# Mutating a nanobody against a Lysobacter YwqK family antitoxin

The target is a YwqK family antitoxin from a Lysobacter toxin-antitoxin system.

Target sequence: MECTLSNESPPVLRVSDEDLEPGEGDQMTLDGQPFTGVTYCTYPDGQLSYELTMVNGLPKGLCREWHPNGQLSHEWIAQHGCGPDKLTTWHENGVLASVKRAELGVETEYNEWDESGQLQVHRVLEPGSTLHTLLLQLRERKARGPAG

Starting nanobody, numbered sequentially along its chain: QVQLVESGGGPVEAGGSLRLSCAASGRYNHHLVLAWFRQAPGKEREFLSVLRWIGGTTSIADSVKGRFTMSRDPAKITVYLQMNGLKPEDTAVYYCAAVNTKDDDGLDDPDEYDDWGQGTQVTVSS

A model of the two together, with the target as the first chain:
Amino acid sequence: MECTLSNESPPVLRVSDEDLEPGEGDQMTLDGQPFTGVTYCTYPDGQLSYELTMVNGLPKGLCREWHPNGQLSHEWIAQHGCGPDKLTTWHENGVLASVKRAELGVETEYNEWDESGQLQVHRVLEPGSTLHTLLLQLRERKARGPAG
Amino acid sequence: QVQLVESGGGPVEAGGSLRLSCAASGRYNHHLVLAWFRQAPGKEREFLSVLRWIGGTTSIADSVKGRFTMSRDPAKITVYLQMNGLKPEDTAVYYCAAVNTKDDDGLDDPDEYDDWGQGTQVTVSS
Repeated sequence: MECTLSNESPPVLRVSDEDLEPGEGDQMTLDGQPFTGVTYCTYPDGQLSYELTMVNGLPKGLCREWHPNGQLSHEWIAQHGCGPDKLTTWHENGVLASVKRAELGVETEYNEWDESGQLQVHRVLEPGSTLHTLLLQLRERKARGPAG
Repeated sequence: QVQLVESGGGPVEAGGSLRLSCAASGRYNHHLVLAWFRQAPGKEREFLSVLRWIGGTTSIADSVKGRFTMSRDPAKITVYLQMNGLKPEDTAVYYCAAVNTKDDDGLDDPDEYDDWGQGTQVTVSS
């Protein structure tokens, strides 16, 4: 049997979230196994509500949500153990609503716009702040590796 | 199990505003639901608001509609209760609660929630 090692990944299972069942440790399962693949849910009219990449029964990878009108509302790369490094949101009219950036779960920048596109909030992680100090500590722990 | 820490309570004058925060940590899945309840002295726990983490669907109790809003911080598992136009009758301990569930019914029932914070006191003076 010849293995196909082209530029394509193995097929990804895509199943309705209605077909997943909770298992141990809040992992979602398909046929009793922690699910790896893509799960989705729809609004009553059949349009997508969300679509999540799953690894071992929990979100990890590309995740998206939509407004009921079909406009993308949220997009992020899910991670186990902390929030995403970037989360983008949109208003129902398609205008960018917010962008949040984080490192190791600590917000480093946040921008928010109203429905007309006017900037309403801009904040950045301040040098010397409590959160900045936390980020520096987290970076040091990551650089040392798992508890040794 | 989800650990919940409420903050942002305190004394406030009637007509004022407060924003409560609830930080969630621990083990959860994408069906995480977070809710706010309150309990005034001598009263039963009262449902205020609920938010489904993925999908962002919110519901709010009629008694506080127009004054309270619930929102989430998308980059971390934190929800807020923005309380405006506060009245002395809003004086209570405010609780955050969590459950992992696909079921949209009954989310106003405190018995549906598995994890609870210790609460934060809100005291509204005249």

All structures and changes in binding described here are computational predictions that no measurement has confirmed.

## CDR1 and the target's D17 and D26

What does H31→R do, given that the binder's histidine hydrogen-bonds to target D17 and rests against M28? It is predicted to improve binding, and this variant becomes the template for further mutations. Arginine keeps the M28 contact, forms a salt bridge with D17 and hydrogen-bonds to the backbone of D17 and L20. Its charge and reach probably outweigh the contacts lost by binder N29, H30 and K102.

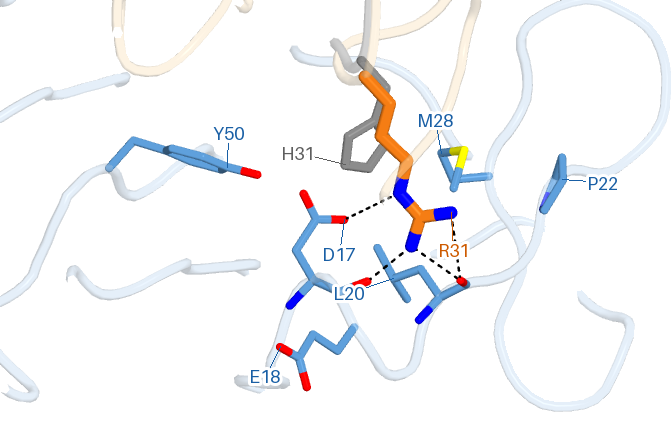
H31→R near target D17, L20 and M28, with the old side chain gray, the new one orange and target residues blue. Here and below, any dashes link polar atoms that lie close in one sampled model; the text counts only contacts that most of the models share.

How does N29→L fare, where the template's asparagine only grazes target D26 and M28? The result is a large predicted loss, so N29 stays. No reliable bound arrangement emerges, and asparagine's faint contacts do not explain why. It may help shape the loop.

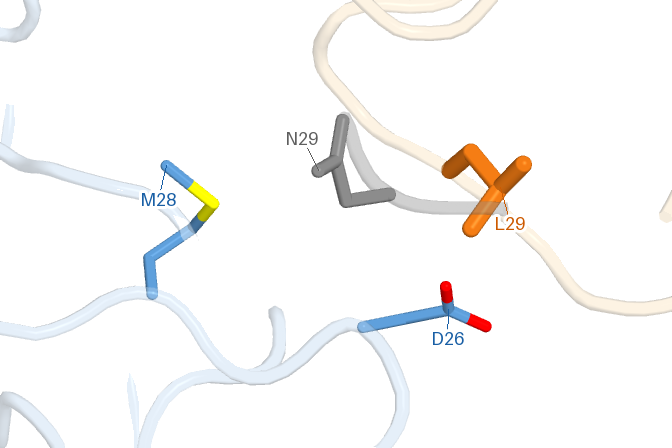
N29→L beside target D26 and M28.

## CDR2 and CDR1 across the target's strands and loops

What follows from I54→V, at a CDR2 residue lying against target Y50, L52 and W76? It is predicted to impair binding severely and is set aside. The variant cannot be placed with confidence. Valine is one carbon smaller and may fill this hydrophobic patch too poorly.

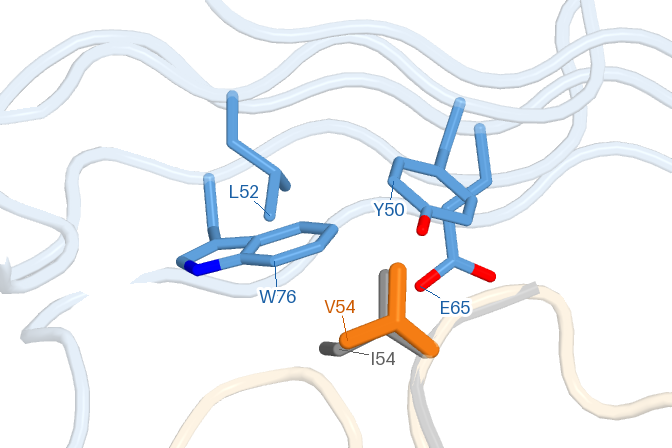
I54→V among target Y50, L52, E65 and W76.

Does Y28→N matter, where the CDR1 tyrosine brushes target D26? Predicted binding is essentially unchanged, and the template keeps Y28. Asparagine touches D26 just as lightly, while binder A75 picks up a contact with target Y110. The aromatic ring seems to add little to the interface.

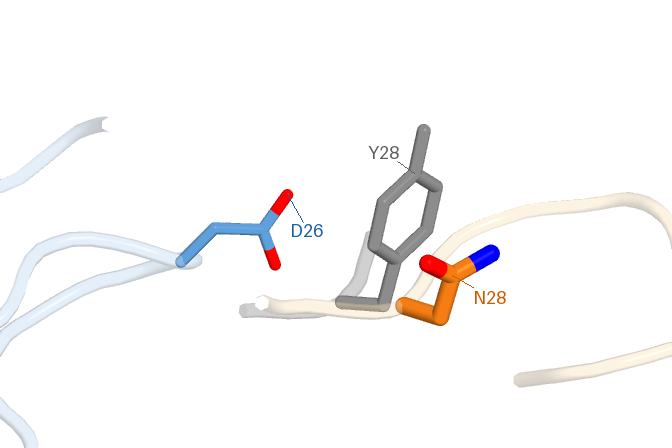
Y28→N next to target D26.

What about H30→S, replacing a histidine that hydrogen-bonds to target D17 and nestles against D17, M28 and L52? A large loss is predicted, and H30 is retained. The model gives no dependable complex. Serine is probably too short to span both the acidic residue and its nonpolar neighbours.

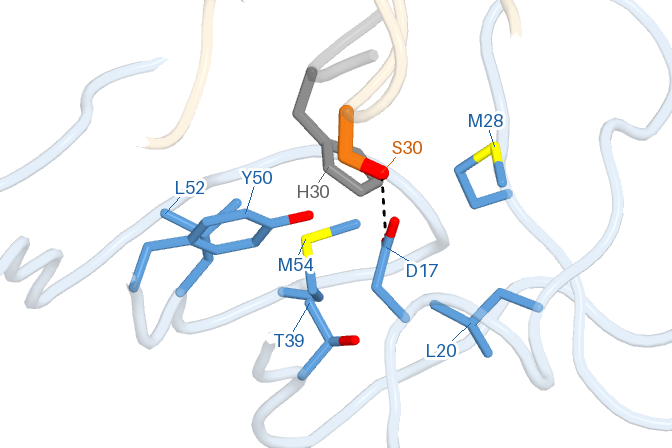
H30→S with target D17, M28, Y50 and L52.

## CDR2 and the strands around target E65

How does I54→M compare with the isoleucine resting on target Y50, L52 and W76? It brings a predicted gain and enters the template. Methionine keeps those contacts and also reaches E65, while binder A75 meets target Y110. A longer, flexible, unbranched chain plausibly follows this surface more closely.

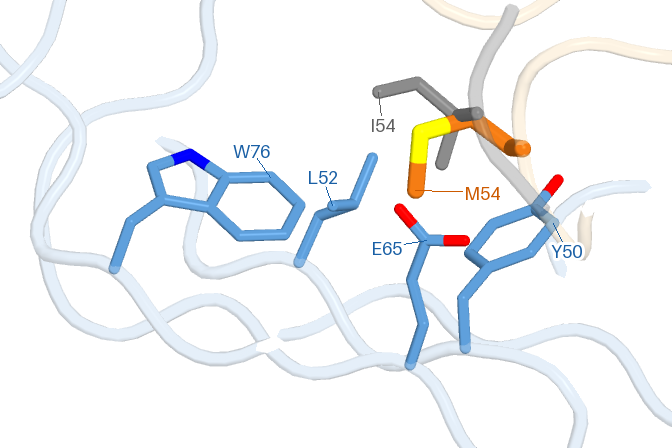
I54→M among target Y50, L52, E65 and W76.

What happens with G55→A, where the glycine's backbone hydrogen-bonds to target Y43 and E65? The mutation is predicted to impair binding sharply, so glycine remains. The variant has no convincing bound position. Even a methyl group may crowd this spot or disfavor a backbone shape that glycine adopts easily.

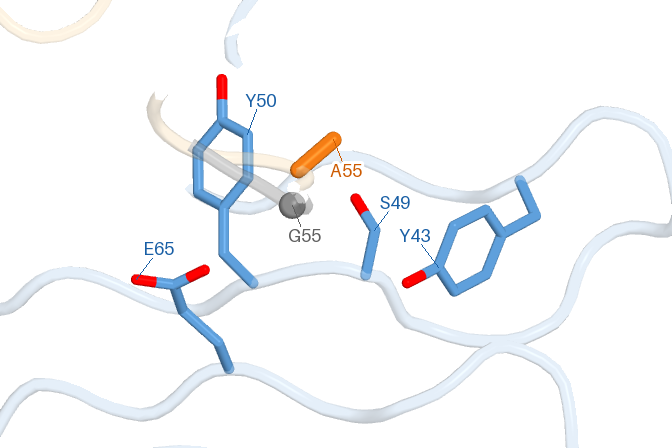
G55→A overlaid on the template's pose, near target Y43, S49, Y50 and E65.

## The acidic helix at target D17 and E18

What is the effect of K102→L, at a CDR3 lysine that hydrogen-bonds to the backbone of target E18 and forms a salt bridge with E21? Binding is predicted to improve, and L102 joins R31 and M54 in the template. Leucine trades those polar links for close contact with D17 and E18. It may cover their nonpolar portions while avoiding the cost of stripping water from a lysine.

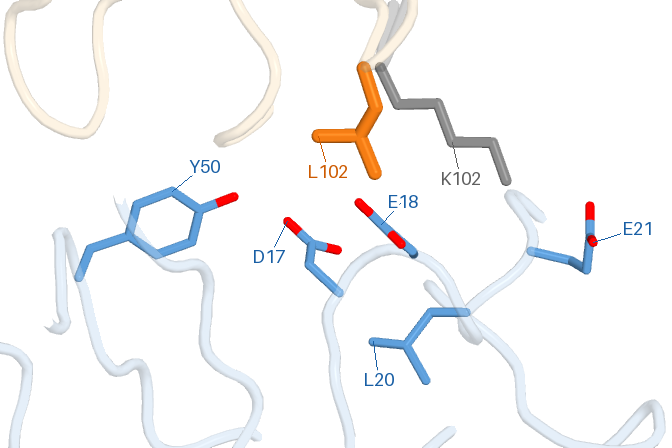
K102→L near target D17, E18 and E21.

And R31→A, where arginine pairs with target D17, bonds to the backbone of D17 and L20, and leans on M28? The predicted loss is large, leaving R31 in place. No trustworthy complex results. Alanine offers neither charge nor side-chain hydrogen bonds, which supports the idea that arginine anchors CDR1.

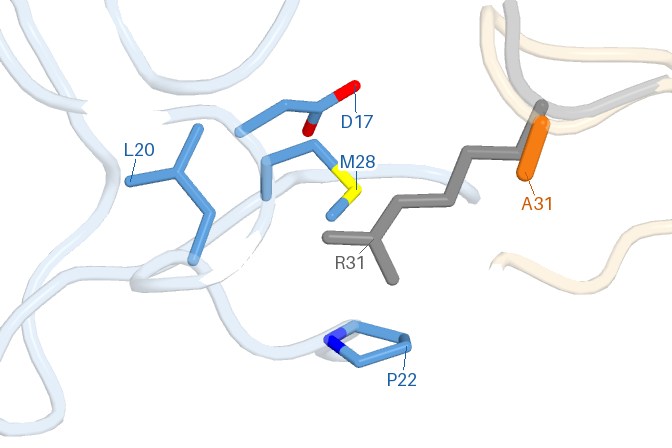
R31→A overlaid on the template's pose, with target D17, L20, P22 and M28.

## CDR2 and CDR1 around target Y50 and E65

What comes of G55→F, at the glycine whose backbone bonds to target Y43 and E65? It gives a large predicted loss and is dropped. The nanobody docks differently, with phenylalanine against target G83, P84 and L87. The ring probably cannot fit in the original arrangement.

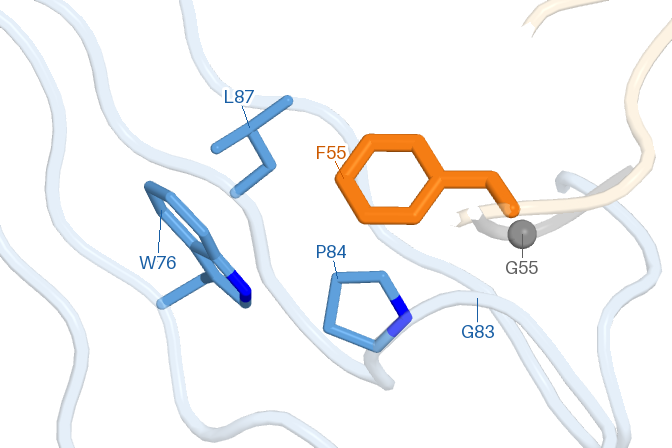
G55→F near target G83, P84 and L87, with the template overlaid on the variant's pose.

How does M54→W perform, where methionine contacts target Y50, L52, E65 and W76? It is predicted to impair binding greatly, and M54 stays. The variant's placement is uncertain. Tryptophan is hydrophobic, but its rigid rings may be too bulky for this patch.

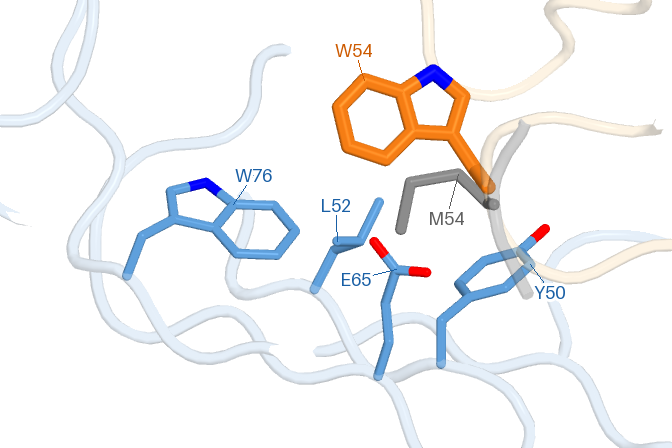
M54→W overlaid on the template's pose, among target Y50, L52, E65 and W76.

What does G56→Q change, at a glycine that only skims target E65? A steep predicted loss follows, so the template keeps G56. Glutamine makes only slight contact with E65 and H74, and binder T57 no longer rests on target Y43. Glycine may permit the loop shape that positions T57.

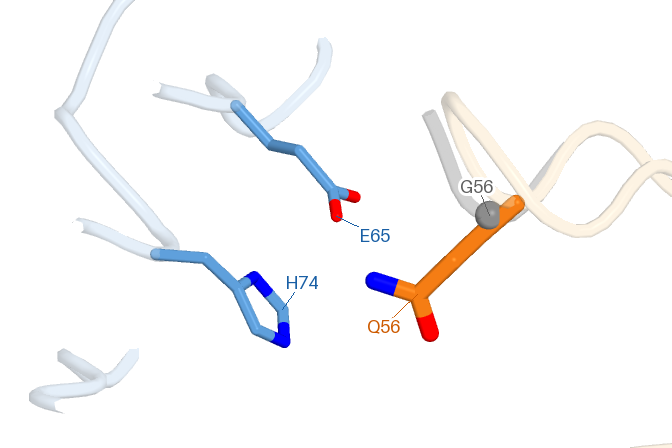
G56→Q beside target E65 and H74.

Where does H30→M lead, now that the histidine hydrogen-bonds to target D17 and lies against D17, M28, Y50 and L52? It leads to a large predicted loss and is not kept. No well-defined complex is found. Methionine has bulk but cannot donate that hydrogen bond. Taken with serine, this suggests that the site needs both size and polarity.

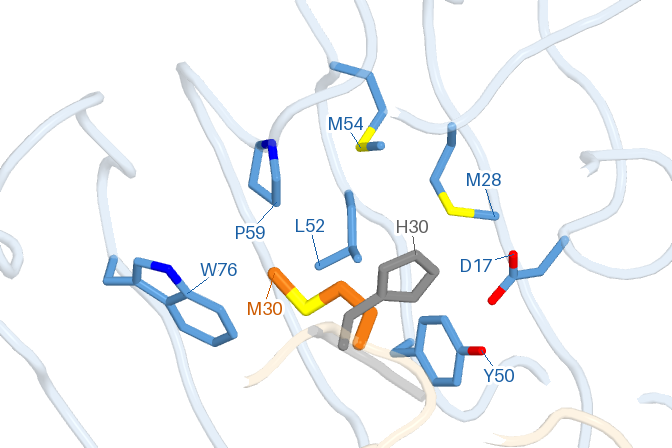
H30→M overlaid on the template's pose, near target D17, M28, Y50 and L52.

What if M54→I restores the starting residue, where methionine touches target Y50, L52, E65 and W76? This is predicted to impair binding heavily, so methionine stays. The nanobody shifts, and isoleucine contacts only W76. Binder R27 loses its salt bridge to target D26, while binder G55 and T57 lose hold of target Y43. Isoleucine's branched shape may fit less well, but the contacts do not explain why it was better accommodated earlier, before K102→L.

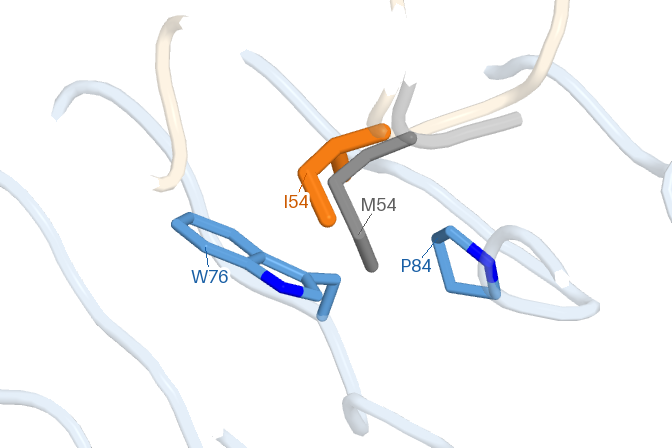
M54→I near target W76 and P84, with the template overlaid on the variant's pose.

How does G55→D turn out, given the glycine's backbone bonds to target Y43 and E65? A large loss is predicted, and the template is unchanged. The nanobody takes up another orientation, where aspartate forms a salt bridge with target K100. Repulsion from E65 could contribute, but the alanine and phenylalanine variants point to a shared problem of space or backbone shape.

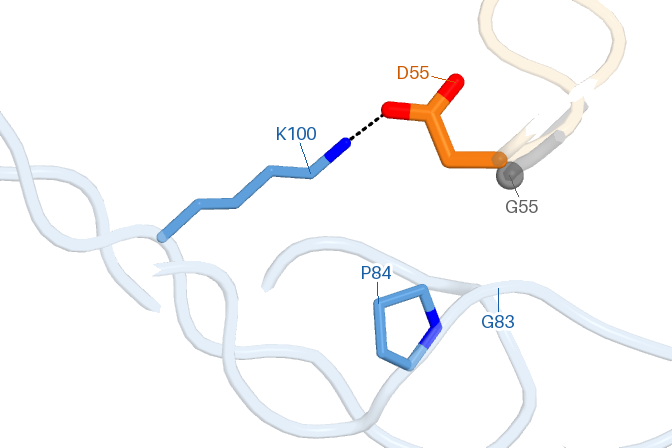
G55→D near target G83, P84 and K100, with the template overlaid on the variant's pose.

## The whole interface

Which design comes out best? It carries H31→R + I54→M + K102→L, a large predicted gain over the starting nanobody, and its interface is modelled with confidence.

Final sequence: QVQLVESGGGPVEAGGSLRLSCAASGRYNHRLVLAWFRQAPGKEREFLSVLRWMGGTTSIADSVKGRFTMSRDPAKITVYLQMNGLKPEDTAVYYCAAVNTLDDDGLDDPDEYDDWGQGTQVTVSS

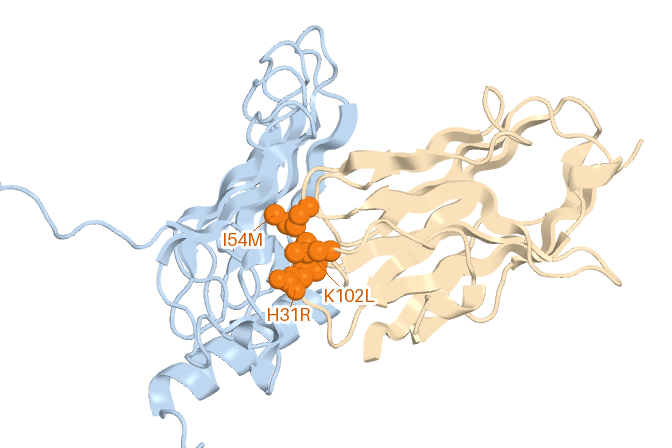
The final complex, with the target pale blue, the binder pale orange and the side chains from H31→R + I54→M + K102→L as orange spheres.

What does this target want from a binder? Around target D17, the predictions favor a long, positive arginine at binder position 31, a histidine at 30 that both packs and hydrogen-bonds, and a nonpolar leucine at 102. On the target's Y50, L52 and W76 patch, they favor a flexible methionine at binder position 54, followed by glycines at 55 and 56.

Other modelled contacts support the interface but were not probed by mutation. Binder R27 and R72 form salt bridges with target D26 and E65, respectively. Binder T57 meets target Y43, and binder A75 sits against target K100 and Y110.

The predictions argue against replacing either glycine, putting branched or bulky residues at 54, giving up the polar contacts at 30 and 31, or placing leucine at 29. Light contact is a poor guide to what can change: binder Y28 tolerates asparagine, yet the mutations at N29 and G56 bring large predicted losses.